Student: The target is the bacterial RNA chaperone Hfq, and the binder is a nanobody.
Target sequence: MRPSLTDLKDQVSGPRGQQRKKPAPPEQTNAENFYYVKQMQARTPMVVVLQDGEQIRGVIEWYDKTCIKVHRQGEPNLLVYKPSIKYLYKENDQGEKA
Starting nanobody sequence: EVQLVESGGGLVQAGGSLRLSCAASGRTNSIYAMGWFRQAPGKERTFVARIYWFDGSTYYADSVKGRFTISRDNAKNTVYLQMNSLKPEDTAIYYCAALAVTGRGGPYDYWGQGTQVTVSS

Here is the predicted structure of the unmutated complex.
């Protein structure tokens, strides 16, 4: 839970946490975070394509603002920094293509 | 770092069966998937079948579904292609291929030399 959630305003109709205020607008769309969470929960096999063309195949274990942690079968897990990522996709989106 | 060797090709009559093998050696712990491709004379190399290491799931080209089965040996780094109900159209060089957990993308990262399959009518 973020410690600054609803207490950033000095406007109160009384002491802070008990009064109900109009909900703040969403801070962001969170579309990227939602995508990661969905794939993590489903243990989706992912293909992470790096800017230099390297492809990393595995499951996203966790993520934060700057990186994702990728579990690879039979190899050490990688902490991959997002600026190095060109794009990523689900393994089965390629279907039967070689 | 991964070497693939196919075997089991040969001449077979239409309606017959053949089993191809592909043995992987070298840095085999890095294998993510293995599969089979084929190339008929004068044609492009095409996908036949693939098996993934992480869950054993299999995928097949429409032209071979129901006739071919890809499988792996649990104790060996060997993949098999069981080919049943063979047709003259299945005549091709069959190549084993492997995808690495880290690689350069498609086509597959490692390839065998190929084994000839000829189906006579």
């Amino acid at each position: 839970m973020r410690p600054s959630l609803t207490d950033l305003k000095d406007q109160v109709s009384g002491p802070r946490g008990q009064q109900r205020k109009k909900p703040a607008p969403p801070e962001q769309t969170n579309a990227e975070n939602f995508y990661y969470v969905k794939q993590m929960q489903a243990r989706t096999p992912m293909v992470v394509v790096l800017q230099d063309g390297e492809q990393i195949r595995g499951v996203i274990e966790w993520y934060d603002k700057t990186c994702i942690k990728v579990h690879r079968q039979g190899e050490p897990n990688l902490l991959v920094y997002k600026p190095s990522i060109k794009y990523l996709y689900k393994e089965n989106d390629q279907g039967e293509k070689a | 770092e991964v070497q693939l060797v196919e075997s089991g090709g040969g001449l077979v009559q239409a309606g017959g069966s053949l089993r191809l093998s592909c043995a992987a050696s070298g840095r085999t712990n890095s294998i993510y998937a293995m599969g089979w491709f084929r190339q008929a004379p004068g044609k492009e190399r095409t996908f036949v079948a693939r098996i993934y290491w992480f869950d054993g799931s299999t995928y097949y080209a429409d032209s071979v579904k129901g006739r071919f089965t890809i499988s792996r040996d649990n104790a060996k780094n060997t993949v098999y292609l069981q080919m049943n109900s063979l047709k003259p159209e299945d005549t091709a060089i069959y190549y084993c291929a492997a995808l690495a957990v880290t690689g350069r993308g498609g086509p597959y990262d490692y390839w065998g030399q190929g084994t000839q399959v000829t189906v006579s009518s």

Tutor: Every structure and every binding effect here is computed, not measured, so experiments may disagree.

Student: With residues numbered in order along each chain, what does the edit p.Tyr108His in CDR3 do?

Tutor: This candidate is predicted to bind worse, so the start remains the best design so far. In the start, binder Tyr108 lies against target Ala98. With His108 the model finds no reliable pose, so any new contact is unknown. A likely reason is that the smaller, more polar His covers nonpolar Ala98 less well.

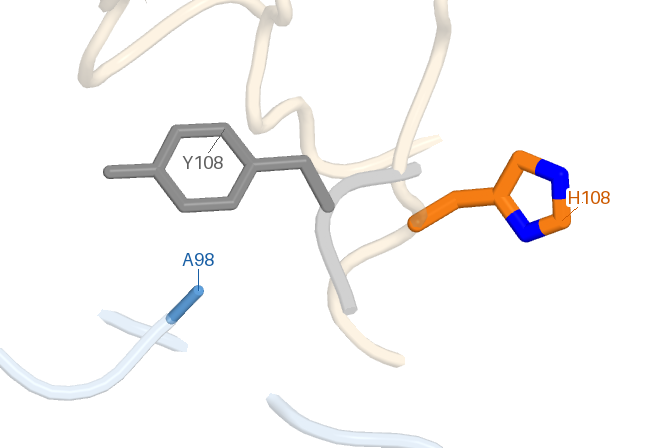
Close-up of p.Tyr108His laid onto the earlier design's pose, with the old side chain gray, the new one orange and target Ala98 blue. Only one of the repeated predictions is pictured each time, with dashes for its possible hydrogen bonds; the discussion ignores those that don't recur across predictions.

Student: What about p.Arg104Glu, also in CDR3?

Tutor: Predicted affinity falls, and the edit is dropped. The Arg104 side chain hydrogen-bonds to the backbone of target Asp52. Glu104 has no dependable placement in the model. Reversing the charge probably hurts because target Asp52 and Glu54 are acidic and would repel another acid.

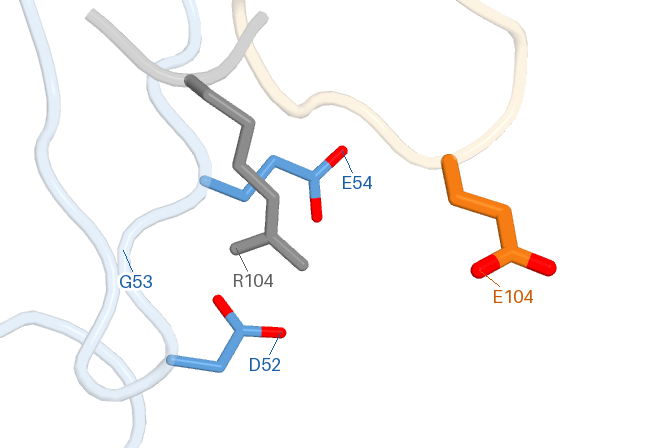
Close-up of p.Arg104Glu laid onto the earlier design's pose, with target Asp52, Gly53 and Glu54.

Student: Binder Arg50, in CDR2, hydrogen-bonds through its side chain to the backbone of target Gly95. What happens with p.Arg50Lys?

Tutor: The predicted effect is close to nil, so the start is kept. Lys50 gives up the Gly95 bond but forms a salt bridge with target Glu96 and lies against it. A nearby clash of like charges, binder Asp62 with Glu96, also disappears from the contacts. One plausible reading is that the gain and the loss offset each other, with positive charge retained.

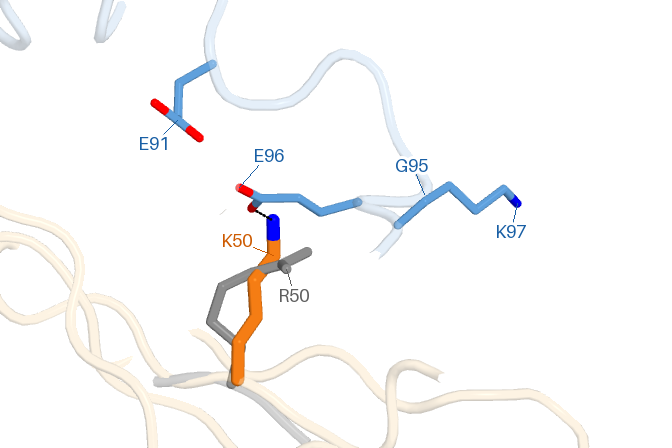
Close-up of p.Arg50Lys with target Glu91, Gly95, Glu96 and Lys97.

Student: And p.Arg50Lys together with p.Pro107Tyr in CDR3?

Tutor: This pair comes out behind in the prediction, and the start still stands. Pro107 only grazes target Ala98 beforehand, and neither new residue can be placed with confidence. Since p.Arg50Lys alone is about neutral on this same design, suspicion falls on Tyr107 or on the combination. Tyr's bulk may fit poorly there, though the contacts cannot confirm it.

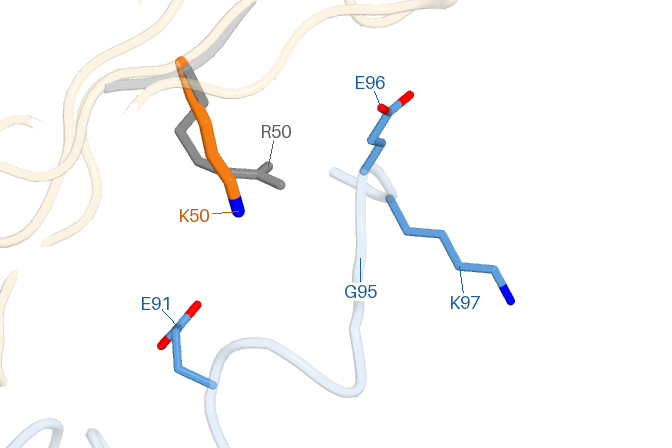
Close-up of p.Arg50Lys from the paired candidate, laid onto the earlier design's pose, with target Glu91, Gly95, Glu96 and Lys97.

Student: Next come two CDR3 glycines: p.Gly103Asp with p.Gly105Asn.

Tutor: The candidate is less likely to bind, by the model, and is not carried forward. Gly103 shares a backbone-to-backbone hydrogen bond with target Gln55, while Gly105 has only slight contact with the same residue. No trustworthy pose shows what replaces them. Added side chains may crowd this close backbone pairing, but the two edits cannot be separated.

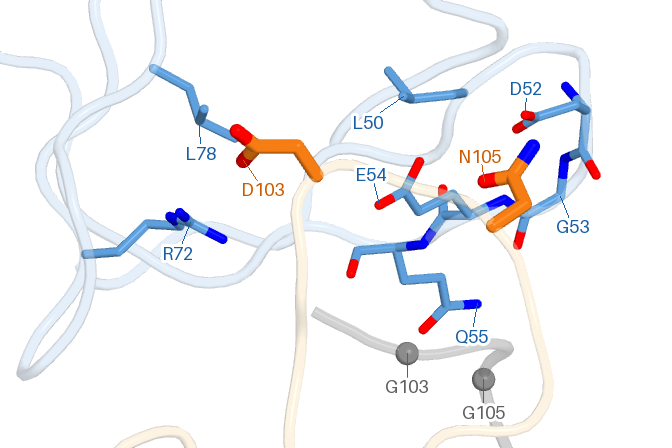
Close-up of p.Gly103Asp and p.Gly105Asn laid onto the earlier design's pose, with target Leu50, Asp52, Gly53, Glu54, Gln55, Arg72 and Leu78.

Student: What if p.Gly103Lys is combined with p.Arg27His in CDR1?

Tutor: Predicted affinity falls again, leaving the start in place. Arg27 forms a salt bridge with target Glu75, and Gly103 holds its backbone bond to Gln55. The model is unsure of both replacements. His is usually less charged than Arg, which could weaken the pairing with Glu75, but Lys103 may equally be to blame.

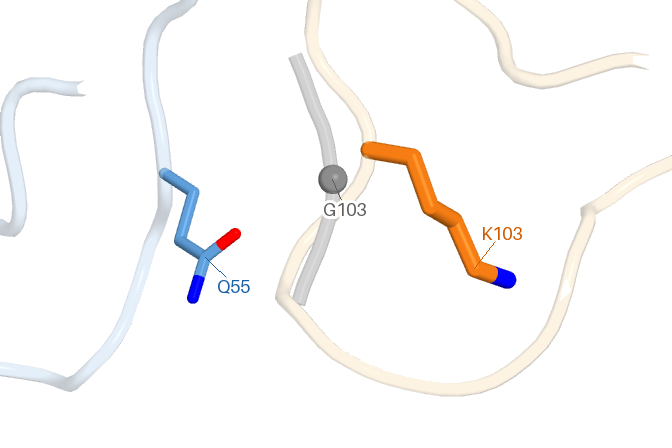
Close-up of p.Gly103Lys with target Gln55.

Student: Then p.Gly105Gln alone?

Tutor: It is predicted to bind about as well as the start, which is retained. Gln105 makes only marginal contact with target Gly53 and Gln55, little more than Gly105 did. Arg50's bond to the Gly95 backbone is lost, as is the like-charge approach of Asp62 to Glu96. The longer side chain apparently finds no useful partner.

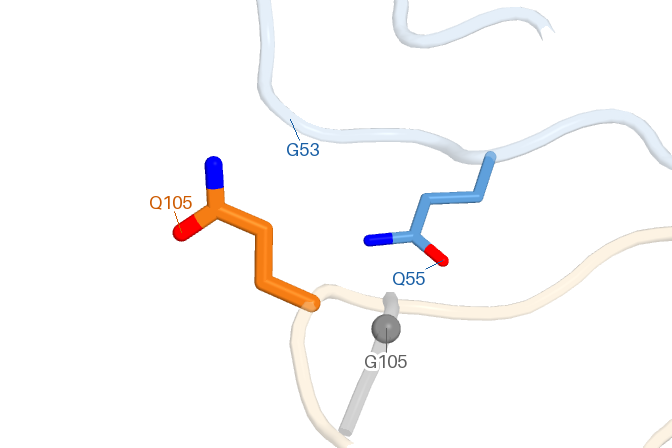
Close-up of p.Gly105Gln with target Gly53 and Gln55.

Student: How does p.Leu99Asp with p.Pro107Met fare, both in CDR3?

Tutor: It is predicted to bind worse, and the start is unchanged. Leu99 rests on target Arg57, and Pro107 barely meets Ala98. Neither substitute has a clear pose. Asp99 could in principle attract Arg57, yet it gives up Leu's nonpolar surface; that may matter, but Met107 changes at the same time.

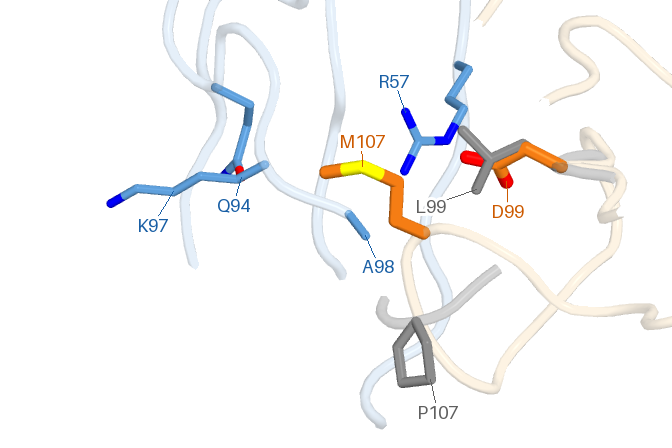
Close-up of p.Leu99Asp and p.Pro107Met laid onto the earlier design's pose, with target Arg57, Gln94, Lys97 and Ala98.

Student: What about p.Phe54Tyr in CDR2 with p.Val101His in CDR3?

Tutor: Predicted affinity rises, and this candidate becomes the best design so far. Tyr54 still lies on target Pro45, but the bond from residue 54's backbone to Gln73 goes. His101 keeps Val101's backbone pairing with Arg57, and its side chain adds hydrogen bonds to Glu75 and to the backbone of Gln73, plus packing on Arg72. Arg50 loses its bond to Gly95. The polar reach of His101 is a likely contributor, although the pair was not split.

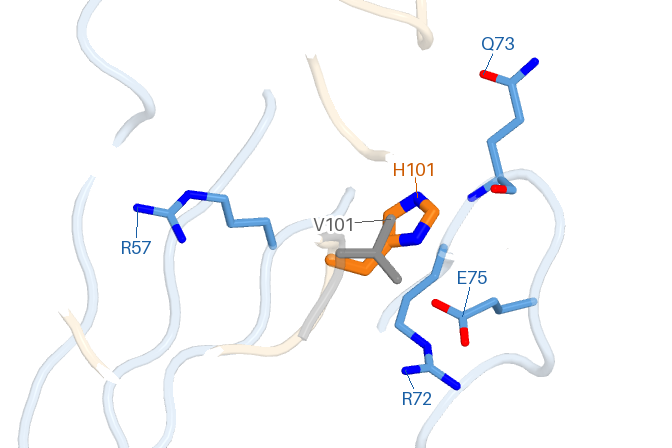
Close-up of p.Val101His with target Arg57, Arg72, Gln73 and Glu75.

Student: On that design, what does p.Tyr32Phe in CDR1 do?

Tutor: The candidate comes out ahead in the prediction and is carried forward. Tyr32 packs on target Arg57 and Glu91 and hydrogen-bonds to Glu91. Phe32 loses that bond but spreads over Pro45, Arg57, Gly58 and Glu91. Arg50 now forms a salt bridge with Glu91, and Tyr54 reaches the backbone of Arg43, though Asn29 loses its bond to the Gly74 backbone. Wider nonpolar contact probably repays the lost hydroxyl.

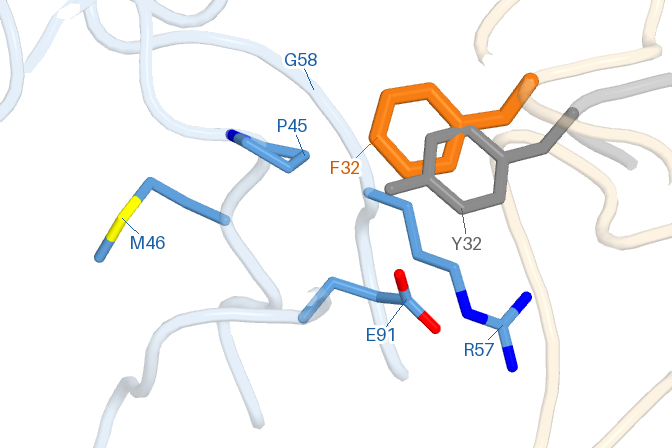
Close-up of p.Tyr32Phe with target Pro45, Met46, Arg57, Gly58 and Glu91.

Student: Now p.Tyr59Phe in CDR2 with p.Arg104Lys?

Tutor: The predicted effect is negative, so the Phe32 design stays. Tyr59 touches target Asn92 and Gly95 only lightly, and Phe59 has no lasting contact. Arg104 bonds to the Asp52 backbone and packs on Glu54; Lys104 merely brushes Gly53. Keeping the positive charge does not preserve Arg's contacts here, though Phe59 may share the blame.

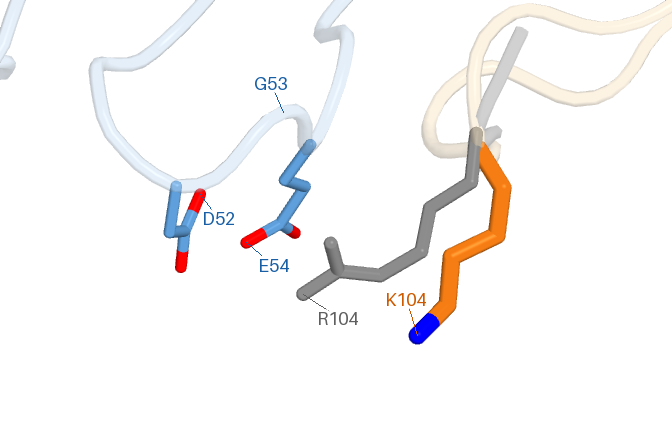
Close-up of p.Arg104Lys with target Asp52, Gly53 and Glu54.

Student: And p.Phe32Leu with p.Arg50Asn?

Tutor: Predicted affinity falls sharply, and the pair is rejected. It replaces Phe32's broad packing and Arg50's salt bridge with target Glu91, and the model reaches no firm pose for either newcomer. Leu lacks the aromatic ring and Asn lacks the charge, so either loss could matter.

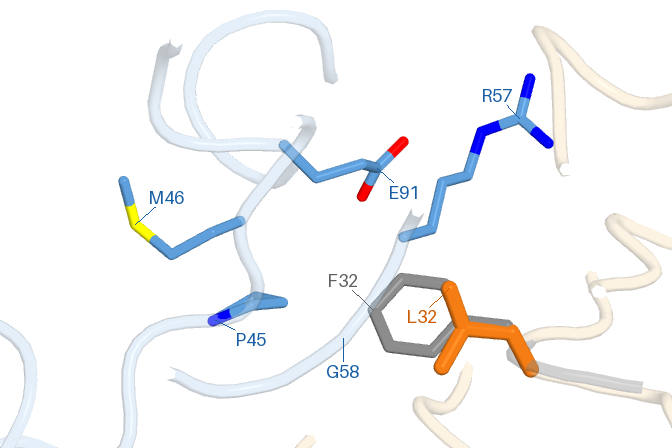
Close-up of p.Phe32Leu laid onto the earlier design's pose, with target Pro45, Met46, Arg57, Gly58 and Glu91.

Student: Does p.Arg50His alone give a clearer view?

Tutor: It is predicted to bind far worse, so Arg50 is kept. This time only one residue changes. His50 cannot be placed reliably, but His is shorter than Arg and usually uncharged, so losing the salt bridge with target Glu91 is a reasonable explanation.

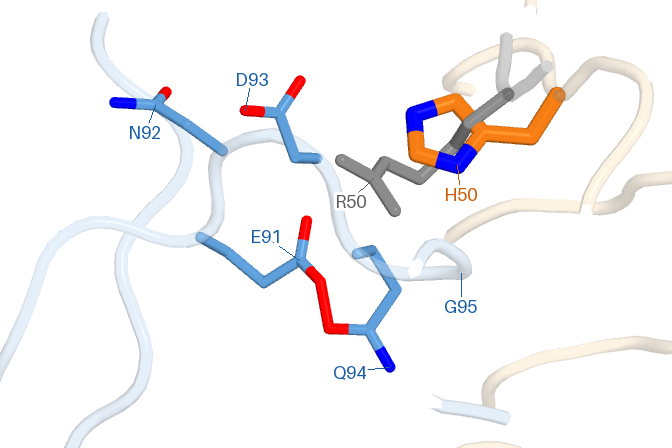
Close-up of p.Arg50His with target Glu91, Asn92, Asp93, Gln94 and Gly95.

Student: What of p.Gly106Pro with p.Asp109Met in CDR3?

Tutor: This candidate falls far behind in the prediction and goes no further. Asp109 forms a salt bridge with target Arg57, while Gly106 scarcely contacts it. Both new poses are uncertain. Met109 cannot supply the negative charge, a probable cost, but rigid Pro106 may also disturb the loop.

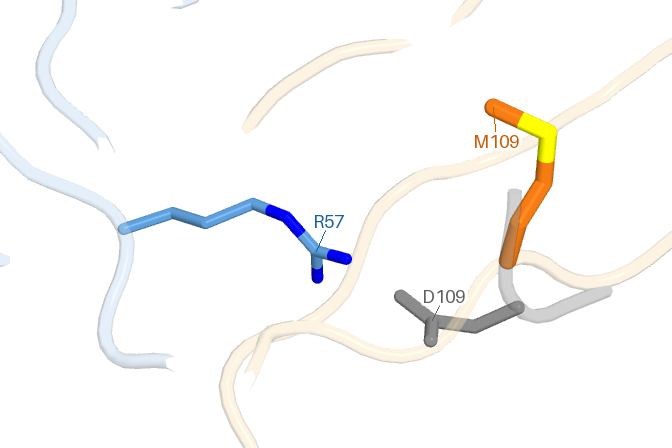
Close-up of p.Asp109Met laid onto the earlier design's pose, with target Arg57.

Student: Then p.Tyr54Thr with p.Arg104Tyr?

Tutor: By the model it is much less likely to bind, and the best design so far is unchanged. Tyr54 packs on target Arg43, Pro45 and Val59 and bonds to the Arg43 backbone; Arg104 serves Asp52 and Glu54. No confident replacement contacts emerge. Thr54 is too small to cover the same surface, which may explain part of the drop.

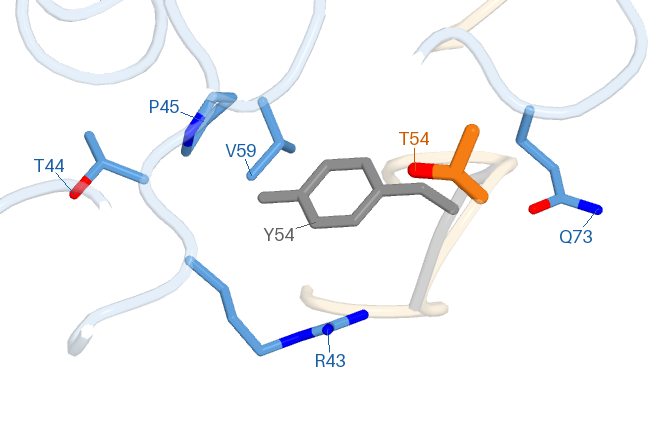
Close-up of p.Tyr54Thr laid onto the earlier design's pose, with target Arg43, Thr44, Pro45, Val59 and Gln73.

Student: What about p.Phe32Asp with p.Leu99Tyr?

Tutor: Predicted affinity drops steeply, and neither edit is kept. Phe32 covers target Pro45, Arg57, Gly58 and Glu91, while Leu99 lies on Arg57 and Glu91. The new arrangement is unresolved. Asp32 would put a charge against nonpolar Pro45 and near acidic Glu91, a plausible penalty, but Tyr99's share is unknown.

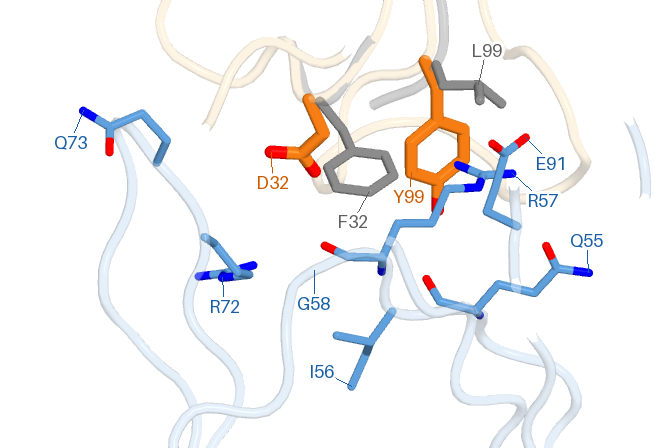
Close-up of p.Phe32Asp and p.Leu99Tyr laid onto the earlier design's pose, with target Gln55, Ile56, Arg57, Gly58, Arg72, Gln73 and Glu91.

Student: Position 105 returns with p.Gly105His.

Tutor: It is predicted to bind far worse, so Gly105 remains. Its slight contact with target Gln55 gives way to no stable contact for His105, while Arg104 newly packs on Gly53. These changes do not account for so large a fall, especially as Gln105 was about neutral in the start.

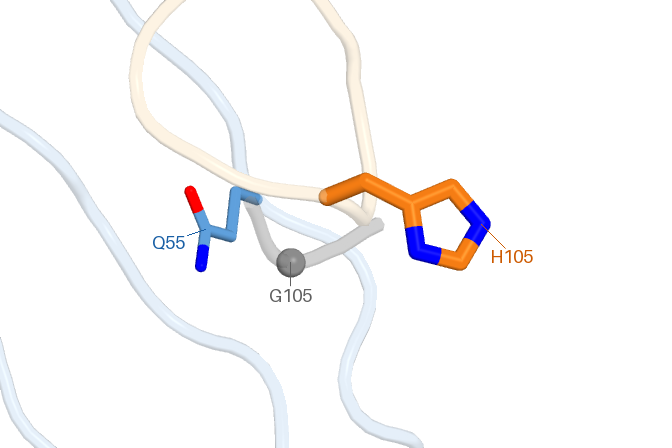
Close-up of p.Gly105His with target Gln55.

Student: And p.Pro107Arg?

Tutor: The predicted effect is positive, and Arg107 joins the best design so far. Pro107's packing on target Ala98 is replaced by a hydrogen bond from Arg107's backbone to Arg57, and Tyr59 now packs on Asn92. Pro lacks the backbone N-H that other residues have, so removing it may free the loop to bond, though the listed contacts explain the gain only partly.

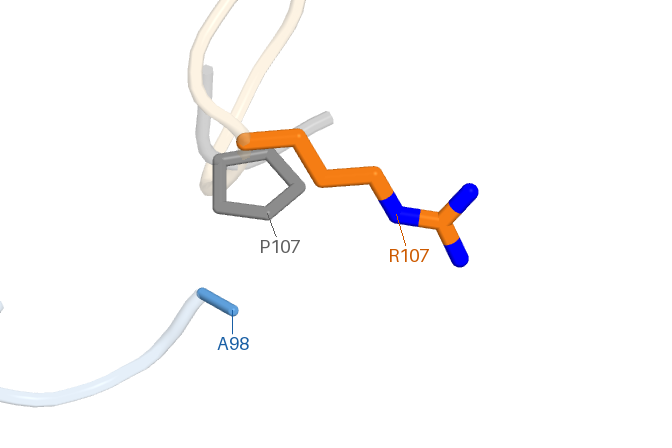
Close-up of p.Pro107Arg with target Ala98.

Student: On that design, what do p.Ser30His in CDR1 and p.Gly106Ser in CDR3 do together?

Tutor: They are predicted to bind better, and both are kept. His30 hydrogen-bonds to and packs on target Glu75, which Ser30 hardly met. Ser106's backbone bonds to Arg57. The Arg107 side chain gains bonds to the backbones of Gln94 and Lys97, and Tyr108 packs on Ala98. Arg50's salt bridge with Glu91 and Tyr59's packing on Asn92 are lost. His30's polar contact likely helps, but credit cannot be divided.

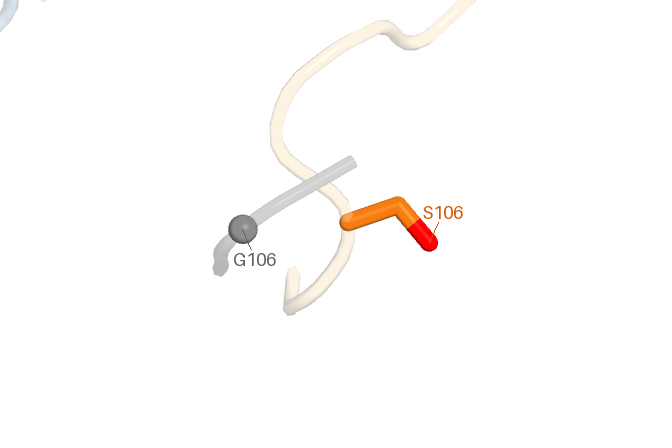
Close-up of p.Gly106Ser, with the old binder laid onto the new pose and no target residue close enough to be drawn.

Student: Which design is the best overall?

Tutor: The one with His30 and Ser106 is, and it is predicted to bind far better than the start.
Best nanobody sequence: EVQLVESGGGLVQAGGSLRLSCAASGRTNHIFAMGWFRQAPGKERTFVARIYWYDGSTYYADSVKGRFTISRDNAKNTVYLQMNSLKPEDTAIYYCAALAHTGRGSRYDYWGQGTQVTVSS

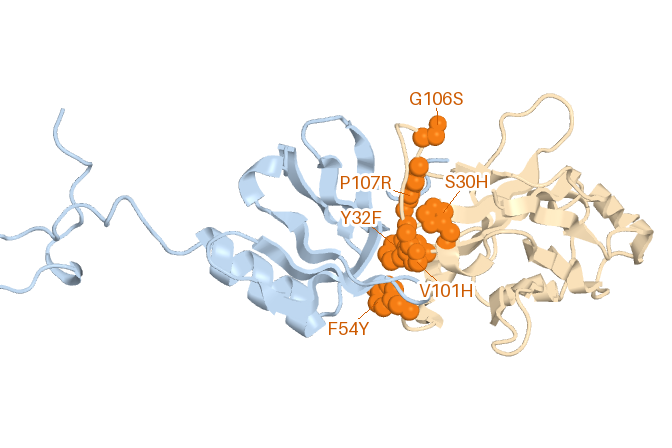
The whole final complex, with the target pale blue, the binder pale orange and the side chains that differ from the start shown as orange spheres.

Student: So what does this target want from a binder?

Tutor: The predictions favor a broad aromatic patch with well-placed polar and charged groups around it. Phe32 and Tyr54 cover the area around target Pro45, Arg57 and Val59; small or acidic replacements fare badly there, though always in pairs. Leu99 adds nonpolar contact, and Tyr108 suits Ala98 better than His does.

Near target Glu75, the model favors Arg27, His30 and His101. Arg107 reaches the Glu91 to Lys97 stretch and also pairs with Glu91. At position 50, a long, positive side chain looks safest: Lys is neutral in the start, whereas His is very costly once Arg50 pairs with Glu91. Arg104 is worth keeping, since Glu alone hurts and Lys and Tyr fail in pairs. Asp109 offers a negative partner for Arg57.

Keep Gly103 where the backbone pairs with Gln55, and treat Gly105 cautiously: Gln gains nothing and His is harmful. Ser106 appears in a favorable pair, Pro106 in a poor one. Above all, avoid trading aromatic cover for small or acidic groups, or placing acids near Asp52 and Glu54.